# Reshaping a nanobody's interface with a winged helix-turn-helix protein

The target was a winged helix-turn-helix domain-containing protein from Bacteroidales, or possibly one domain of it.

Target sequence: MVRLSINDKAYRIWQLLIDEKCMSVQGIAAHTYYEKEHVLLSLGWLIRENLVVLHDDDGVLLAELVTPISEKYY

Starting nanobody (VHH): DVQLQASGGGSVQAGGSLRLSCVASQNLSDRDLMGWYRQVPGSQRERVALIWGDLTAYAGSVEGRFTISRDNAKNSIYLQMNNLKPEDSAVYYCRAAVDGEYWGQGTQVTVSS

The two are predicted to dock like this:
């Protein structure tokens, strides 16, 4: 039983936000090709982890990277 | 369910070093978020470091002094703590976020002046 791989999707969305800093939910879906529902579930997971915050900007949901984040990658 | 076993705590003089270890009971993926947290009695548990695939992040208070690492062959993560300060004294917990949330038991770190 594996219908949702939330860790995989959340990881990729977080990588994207490291580069972009802030994106709309629609923009994330367009870039990743994930269904909007899966983007929202992954963002919920990231919010619980305090890695992302959501803003409501006149009905547009924007996901923003929580800063500062270490830039070291090994 | 994942079980986590933390070890490596102890007492050390300011300026000293310690290495914490956390072993998981089953294979963990690079896609599983792992981290170290710490708590002083009466305060909220705070995130000290996380590791997720090739990505790491640190609390500002420990950046440059602490290093998180992962050894997938040993199902383990580590926290190398250098240049320890009395304010680093706390109970340290390892955490894995897979589908659920899993915590190790704490390991006490005490840094004396």
């Amino acid at each position: 039983m594996v219908r949702l791989s939330i860790n995989d999707k959340a990881y990729r969305i977080w990588q994207l936000l490291i580069d972009e800093k802030c994106m709309s939910v629609q923009g994330i879906a367009a870039h990743t090709y994930y269904e909007k529902e899966h983007v929202l579930l992954s963002l919920g997971w990231l919010i619980r982890e305090n890695l992302v915050v959501l803003h409501d900007d006149d009905g547009v949901l924007l996901a923003e990277l929580v800063t500062p984040i270490s830039e070291k990658y090994y | 369910d994942v079980q986590l076993q933390a070890s490596g705590g102890g007492s050390v003089q300011a300026g000293g070093s310690l290495r914490l270890s956390c072993v998981a009971s089953q294979n963990l993926s690079d896609r599983d978020l792992m981290g170290w947290y710490r708590q002083v009695p009466g305060s909220q548990r705070e995130r000290v470091a996380l590791i997720w695939g090739d990505l790491t992040a640190y609390a500002g208070s420990v950046e440059g002094r602490f290093t998180i690492s992962r050894d997938n062959a040993k199902n383990s993560i580590y926290l190398q703590m250098n240049n320890l300060k009395p304010e680093d004294s706390a109970v340290y917990y390892c955490r894995a976020a897979v589908d659920g949330e899993y915590w190790g038991q704490g390991t006490q770190v005490t840094v004396s002046s």

The site on the target combined a helical surface, including Tyr11, Trp14, Trp45 and Glu49, with loops around Leu51 and from Pro68 to Tyr74. Numbering is sequential along each chain and follows no antibody scheme.

All structures and outcomes were computed rather than measured, with each change judged by how a model rated the predicted interface. Every mutant was made from the running best, initially the starting nanobody.

## Mutant 1: tyrosine in place of Gly53, serine in place of Ala57

In the binder's CDR2, Gly53 had only grazed target Tyr11, and Ala57 had brushed target Ile69 and Ser70. The mutant ranked worse. It could not be placed reliably on the target, so the cause was unclear, though tyrosine may have lacked room.

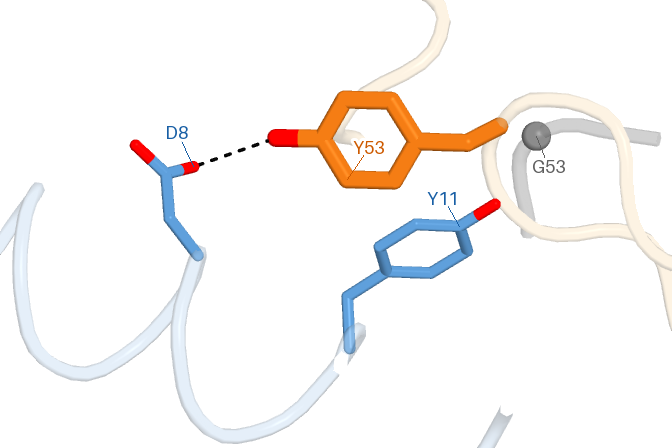
Tyrosine in place of Gly53 near target Asp8 and Tyr11, with the old residue gray, the new one orange and the target's residues blue. The close-ups each come from a single predicted structure, whose polar contacts are dashed; some don't hold up in repeat predictions, and the text doesn't count them.

## Mutant 2: valine in place of Leu33, isoleucine in place of Leu55

Leu33 in CDR1 had rested against target Trp45 and Glu49, and Leu55 in CDR2 against target Trp14 and Ile18. Predicted binding was essentially unchanged, and the starting design was kept. The new contacts were uncertain, but exchanging similar aliphatic side chains plausibly altered little.

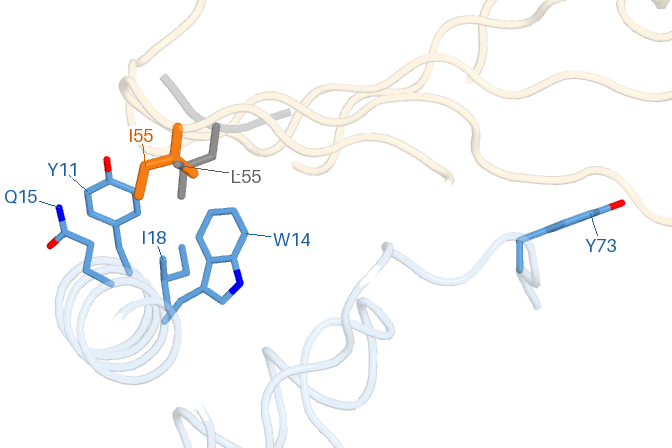
Isoleucine in place of Leu55, with target Trp14 and Ile18.

## Mutant 3: proline in place of Asp32, glycine in place of Leu55

Asp32 in CDR1 had hydrogen-bonded to target Asn7, while binder Leu55 had covered part of target Trp14 and Ile18. The modelled interaction got weaker, and no dependable pose emerged. Proline has no polar side chain and glycine has no side chain to pack, so both contacts may have been lost.

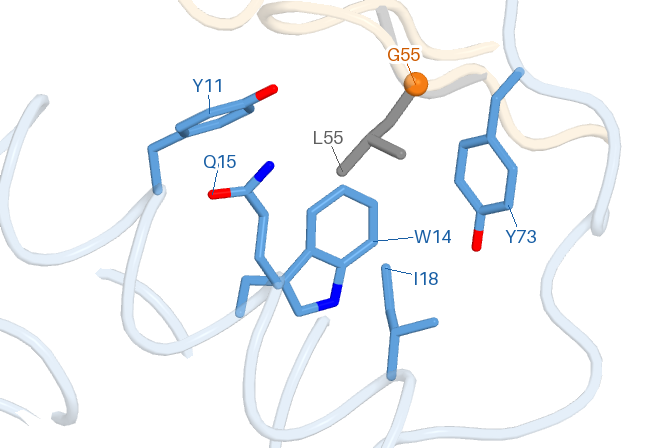
Glycine in place of Leu55, overlaid on the earlier pose beside target Trp14 and Ile18.

## Mutant 4: lysine in place of Leu55, methionine in place of Arg95

Binder Leu55 had lain on target Trp14 and Ile18. Arg95 in CDR3 had formed a salt bridge with target Glu49, close to the like charge of target Arg48. Predicted binding was reduced. The geometry was uncertain, but losing the bridge and bringing charge to a nonpolar patch could have outweighed any relief from repulsion.

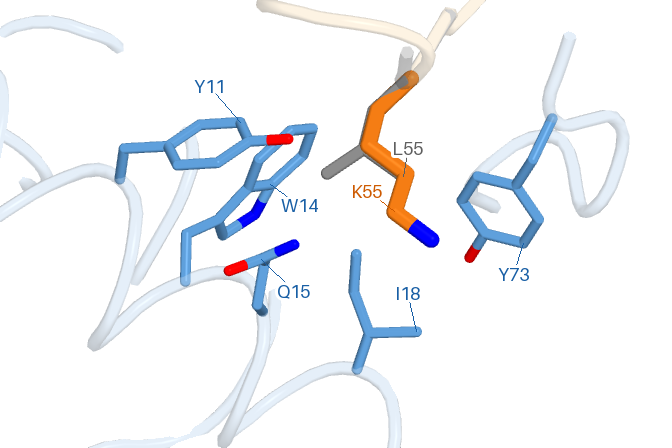
Lysine in place of Leu55, overlaid on the earlier pose near target Trp14 and Ile18.

## Mutant 5: valine in place of Leu33, proline in place of Asp54, isoleucine in place of Val98

Binder Leu33 had contacted target Trp45 and Glu49, Asp54 in CDR2 had skimmed target Tyr11 and Tyr74, and the backbone of Val98 in CDR3 had hydrogen-bonded to target Asn7. The modelled interface deteriorated, leaving no trustworthy pose. Proline, which restricts the backbone, was a plausible cause because the other changes were conservative.

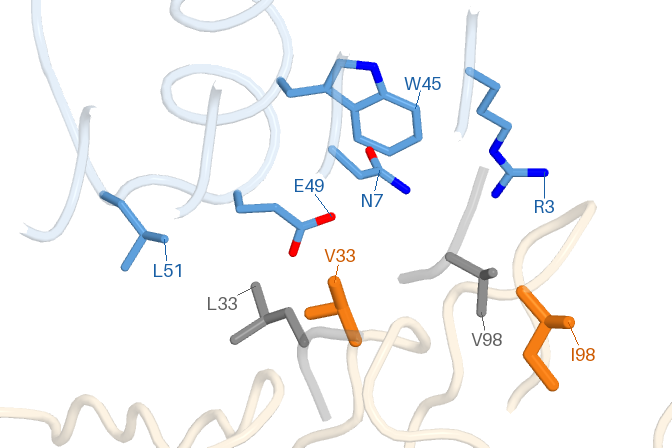
Valine in place of Leu33 and isoleucine in place of Val98, with target Asn7, Trp45 and Glu49.

## Mutant 6: aspartate in place of Trp52, glutamate in place of Asp54

Trp52 in CDR2 had nestled among target Ala10, Tyr11, Trp14, Trp45, Leu46 and Leu51, whereas binder Asp54 had hardly reached target Tyr11 and Tyr74. This mutant was expected to be a weaker binder. Its placement was unresolved, but a small carboxylate would probably fill that hydrophobic pocket poorly.

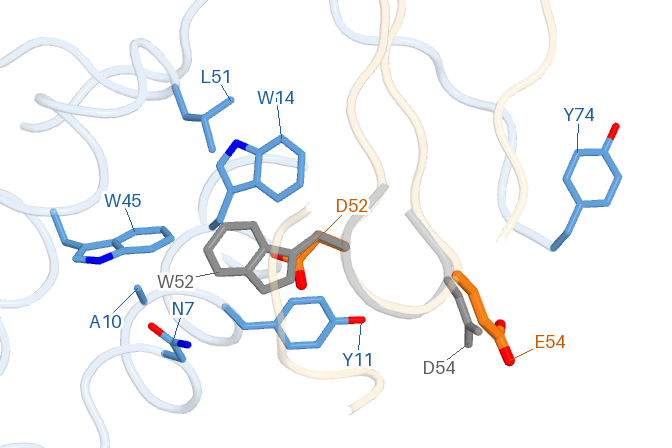
Aspartate in place of Trp52 and glutamate in place of Asp54, overlaid on the earlier pose with target Tyr11, Trp14 and Trp45.

## Mutant 7: arginine in place of Gly53, isoleucine in place of Arg95, glutamate in place of Ala97

Binder Gly53 had grazed target Tyr11. In CDR3, Arg95 had paired with target Glu49 and Ala97 had leaned on target Trp45. The combination ranked worse and gave no clear pose. Removing a positive charge and adding a negative one may have suited the surroundings of target Glu49 badly.

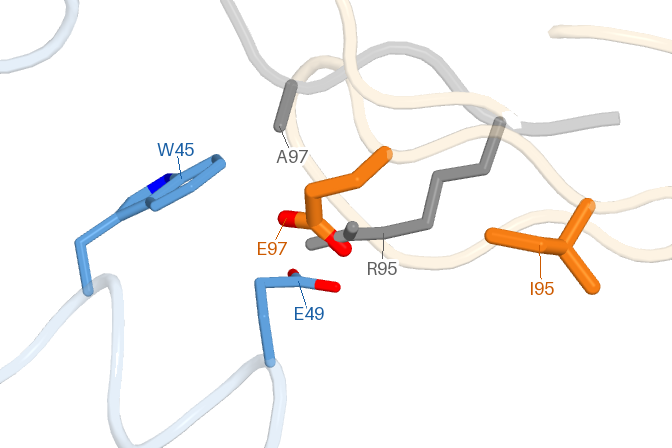
Glutamate in place of Ala97 and isoleucine in place of Arg95, with target Trp45 and Glu49.

## Mutant 8: methionine in place of Leu33, proline in place of Gly53, phenylalanine in place of Leu55

On the binder, Leu33 had met target Trp45 and Glu49, Gly53 had just reached target Tyr11, and Leu55 had met target Trp14 and Ile18. The modelled interaction weakened. No reliable contacts were available to explain why, although proline may have distorted CDR2.

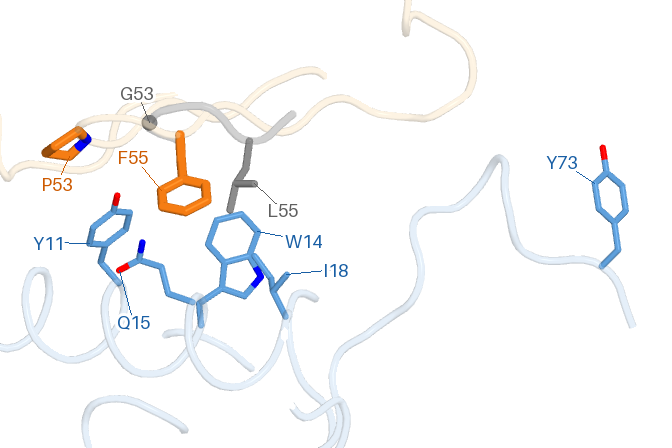
Phenylalanine in place of Leu55 and proline in place of Gly53, with target Tyr11, Trp14 and Ile18.

## Mutant 9: tyrosine in place of Leu33, leucine in place of Ala57

Binder Leu33 had rested against target Trp45 and Glu49, while binder Ala57 had only brushed target Ile69 and Ser70. Predicted binding was improved, and this mutant became the running best.

Binder Tyr33 kept the old packing, reached target Leu51 and hydrogen-bonded to target Glu49. Binder Leu57 settled against target Glu71 and Tyr73. Elsewhere, binder Leu50 gained contact with target Leu51, and binder Arg31 no longer sat near the like charge of target Arg12. Fuller packing and the hydrogen bond probably helped, though neither change was tested alone.

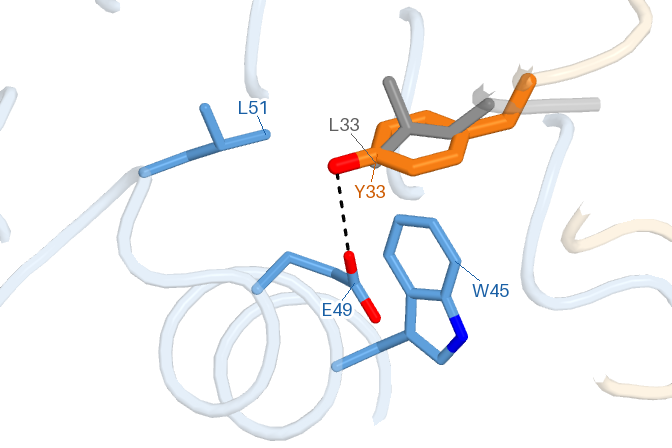
Tyrosine in place of Leu33, with target Trp45, Glu49 and Leu51.

## Mutant 10: valine in place of Tyr33, methionine in place of Gly53, histidine in place of Leu57

On the binder, Tyr33 had engaged target Trp45, Glu49 and Leu51, Gly53 had grazed target Tyr11, and Leu57 had touched target Glu71 and Tyr73. The modelled interface deteriorated sharply. The pose was unreliable, but valine's inability to supply tyrosine's hydrogen bond may have contributed.

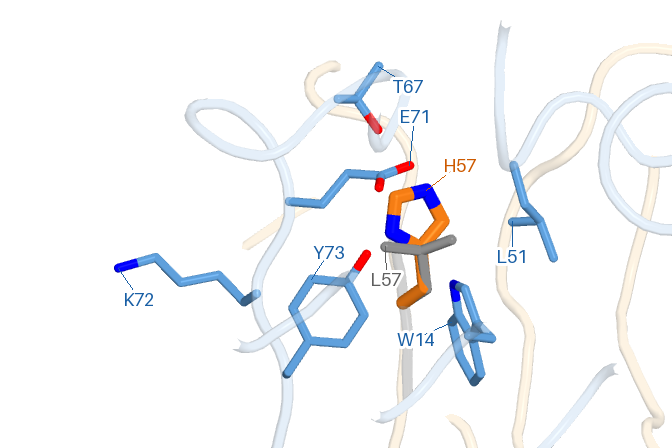
Histidine in place of Leu57, overlaid on the earlier pose near target Glu71 and Tyr73.

## Mutant 11: glutamate in place of Leu55, phenylalanine in place of Leu57, valine in place of Arg95

In the running best, Leu55 had lain on target Trp14, Leu57 had contacted target Glu71 and Tyr73, and Arg95 had bridged to target Glu49. The mutant ranked far worse and could not be positioned with confidence. Possible causes included the missing salt bridge and a carboxylate facing an aromatic surface.

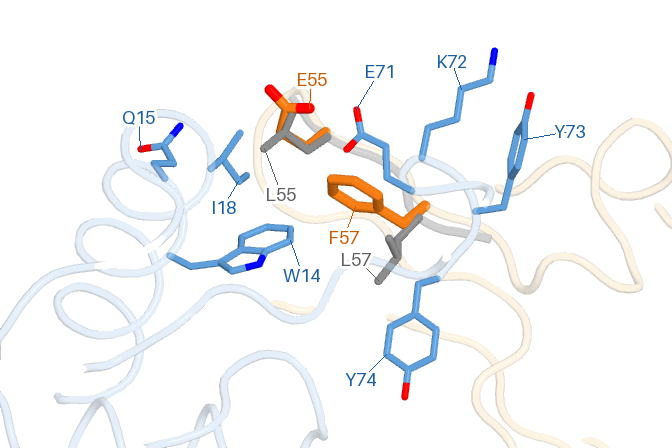
Phenylalanine in place of Leu57 and glutamate in place of Leu55, with target Trp14, Glu71 and Tyr73.

## Mutant 12: arginine in place of Trp52, glutamate in place of Gly53, methionine in place of Leu57

Binder Trp52 had sat among target Ala10, Tyr11, Trp14, Trp45 and Leu46. Its neighbor Gly53 had skimmed target Tyr11, and binder Leu57 had met target Glu71 and Tyr73. Predicted binding was greatly reduced, with no credible pose. As in mutant 6, the hydrophobic pocket probably tolerated charge poorly.

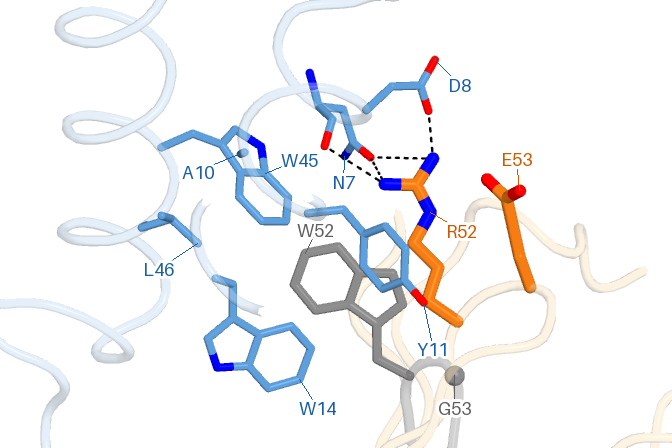
Arginine in place of Trp52 and glutamate in place of Gly53, with target Tyr11, Trp14 and Trp45.

## Mutant 13: tyrosine in place of Leu57, arginine in place of Val98

Binder Leu57 had pressed against target Glu71 and Tyr73, and the backbone of binder Val98 had hydrogen-bonded to target Asn7. The modelled interaction got weaker.

Binder Tyr57 lay against target Pro68 instead, and binder Arg98 scarcely reached target Asn7. Binder Asp99 also lost a salt bridge with target Arg3. The two lost polar contacts may have accounted for the decline.

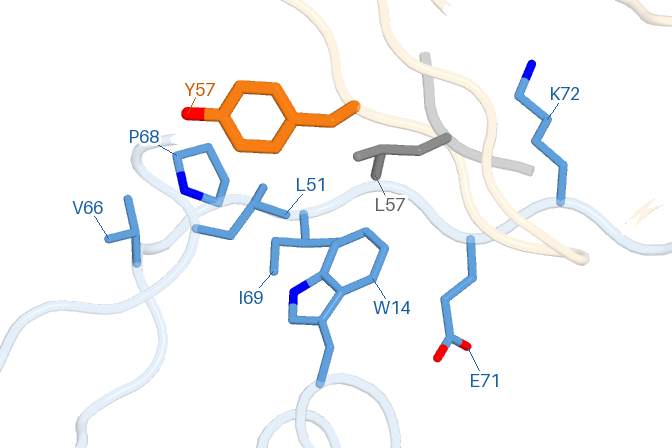
Tyrosine in place of Leu57, with target Pro68, Ile69 and Glu71.

## Mutant 14: tyrosine in place of Leu55, valine in place of Ala97, isoleucine in place of Val98

On the binder, Leu55 had touched target Trp14, Ala97 had touched target Trp45, and Val98 had made its backbone hydrogen bond to target Asn7. The modelled interface improved greatly, and all three changes entered the running best.

Binder Tyr55 contacted target Tyr11, Trp14, Gln15, Ile18, Ile69 and Glu71, while binder Val97 and Ile98 kept their predecessors' contacts. A ring spanning the target's helix and loop was a plausible source of the gain, but the larger CDR3 side chains could also have contributed.

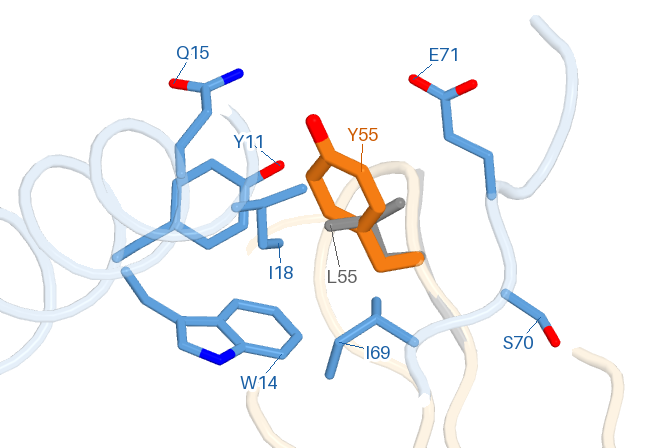
Tyrosine in place of Leu55, with the old binder overlaid on the new pose near target Trp14, Gln15, Ile69 and Glu71.

## Mutant 15: phenylalanine in place of Tyr55, glycine in place of Arg95

Binder Tyr55 had linked the helix around target Trp14 to target Ile69 and Glu71, and binder Arg95 had paired with target Glu49. The result was expected to be a much weaker binder. Its contacts could not be established, and the loss of the hydroxyl, the salt bridge or both may have been responsible.

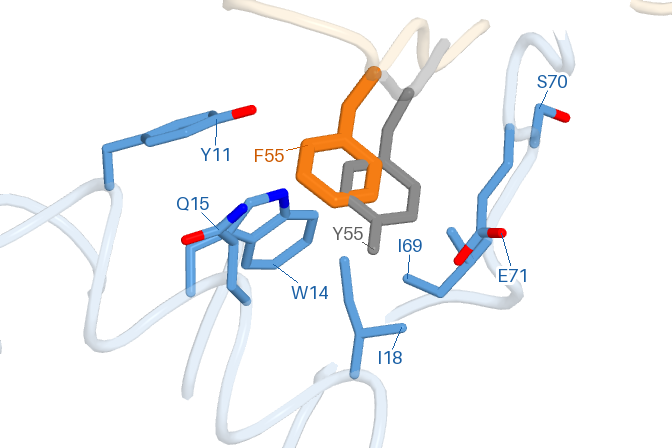
Phenylalanine in place of Tyr55, with target Trp14, Gln15 and Glu71.

## Mutant 16: serine in place of Gly53, methionine in place of Leu57, glutamine in place of Ile98

In the running best, Gly53 had brushed target Tyr11 and Lys72, Leu57 had rested on target Ile69, and the Ile98 backbone had hydrogen-bonded to target Asn7. This mutant ranked far worse.

Binder Ser53 gained packing and a hydrogen bond with target Tyr11, binder Met57 met target Trp14, and binder Gln98 only grazed target Asn7. Binder Tyr33 stopped packing against target Glu49 and Leu51, binder Leu50 also left target Leu51, and binder Arg95 came near target Arg48. These wider disturbances apparently outweighed the new hydrogen bond.

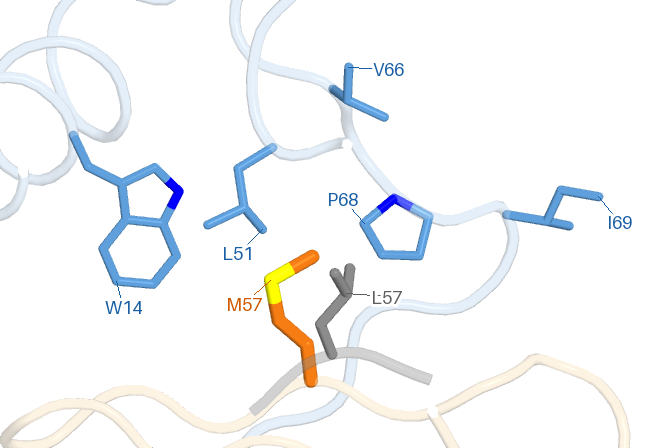
Methionine in place of Leu57, with target Trp14, Leu51 and Ile69.

## The best design

Mutant 14 was the overall best, differing from the start by Tyr33, Tyr55, Leu57, Val97 and Ile98. It ranked far better than the starting nanobody, and its interface was predicted with moderate confidence.

Final sequence: DVQLQASGGGSVQAGGSLRLSCVASQNLSDRDYMGWYRQVPGSQRERVALIWGDYTLYAGSVEGRFTISRDNAKNSIYLQMNNLKPEDSAVYYCRAVIDGEYWGQGTQVTVSS

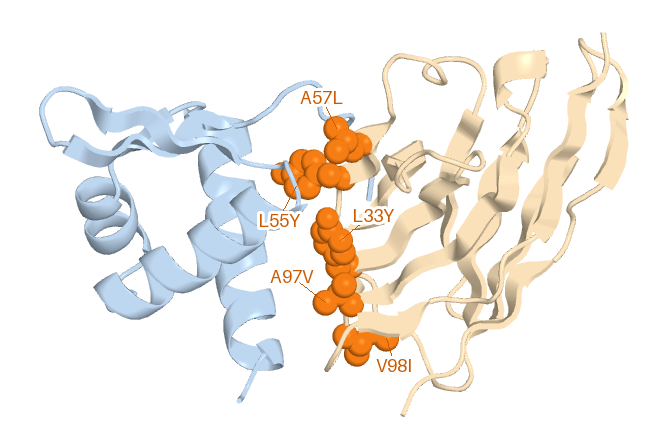
The whole final complex, with the target pale blue, the binder pale orange and the side chains that differ from the start as orange spheres.

## What this target wants from a binder

The predictions favored an aromatic core on the binder: Trp52 in the hydrophobic pocket, Tyr33 against target Trp45 and hydrogen-bonded to target Glu49, and Tyr55 between the target's helix and loop. Around it they favored aliphatic side chains at binder positions 57, 97 and 98, and arginine at 95 for the salt bridge to target Glu49. The best model also paired binder Arg31 with target Asp8, and joined the backbones of binder Asp54 and Thr56 to those of target Lys72 and Ser70.

The predictions disfavored mutants with charge at binder position 52 or 55, proline in the contacting loops, long polar side chains at 98, or any tested replacement of Gly53 or Arg95. Both mutants with phenylalanine at 55 also ranked worse, so a ring alone may not suffice there. Because changes always came in groups, each of these preferences remains an inference from combinations.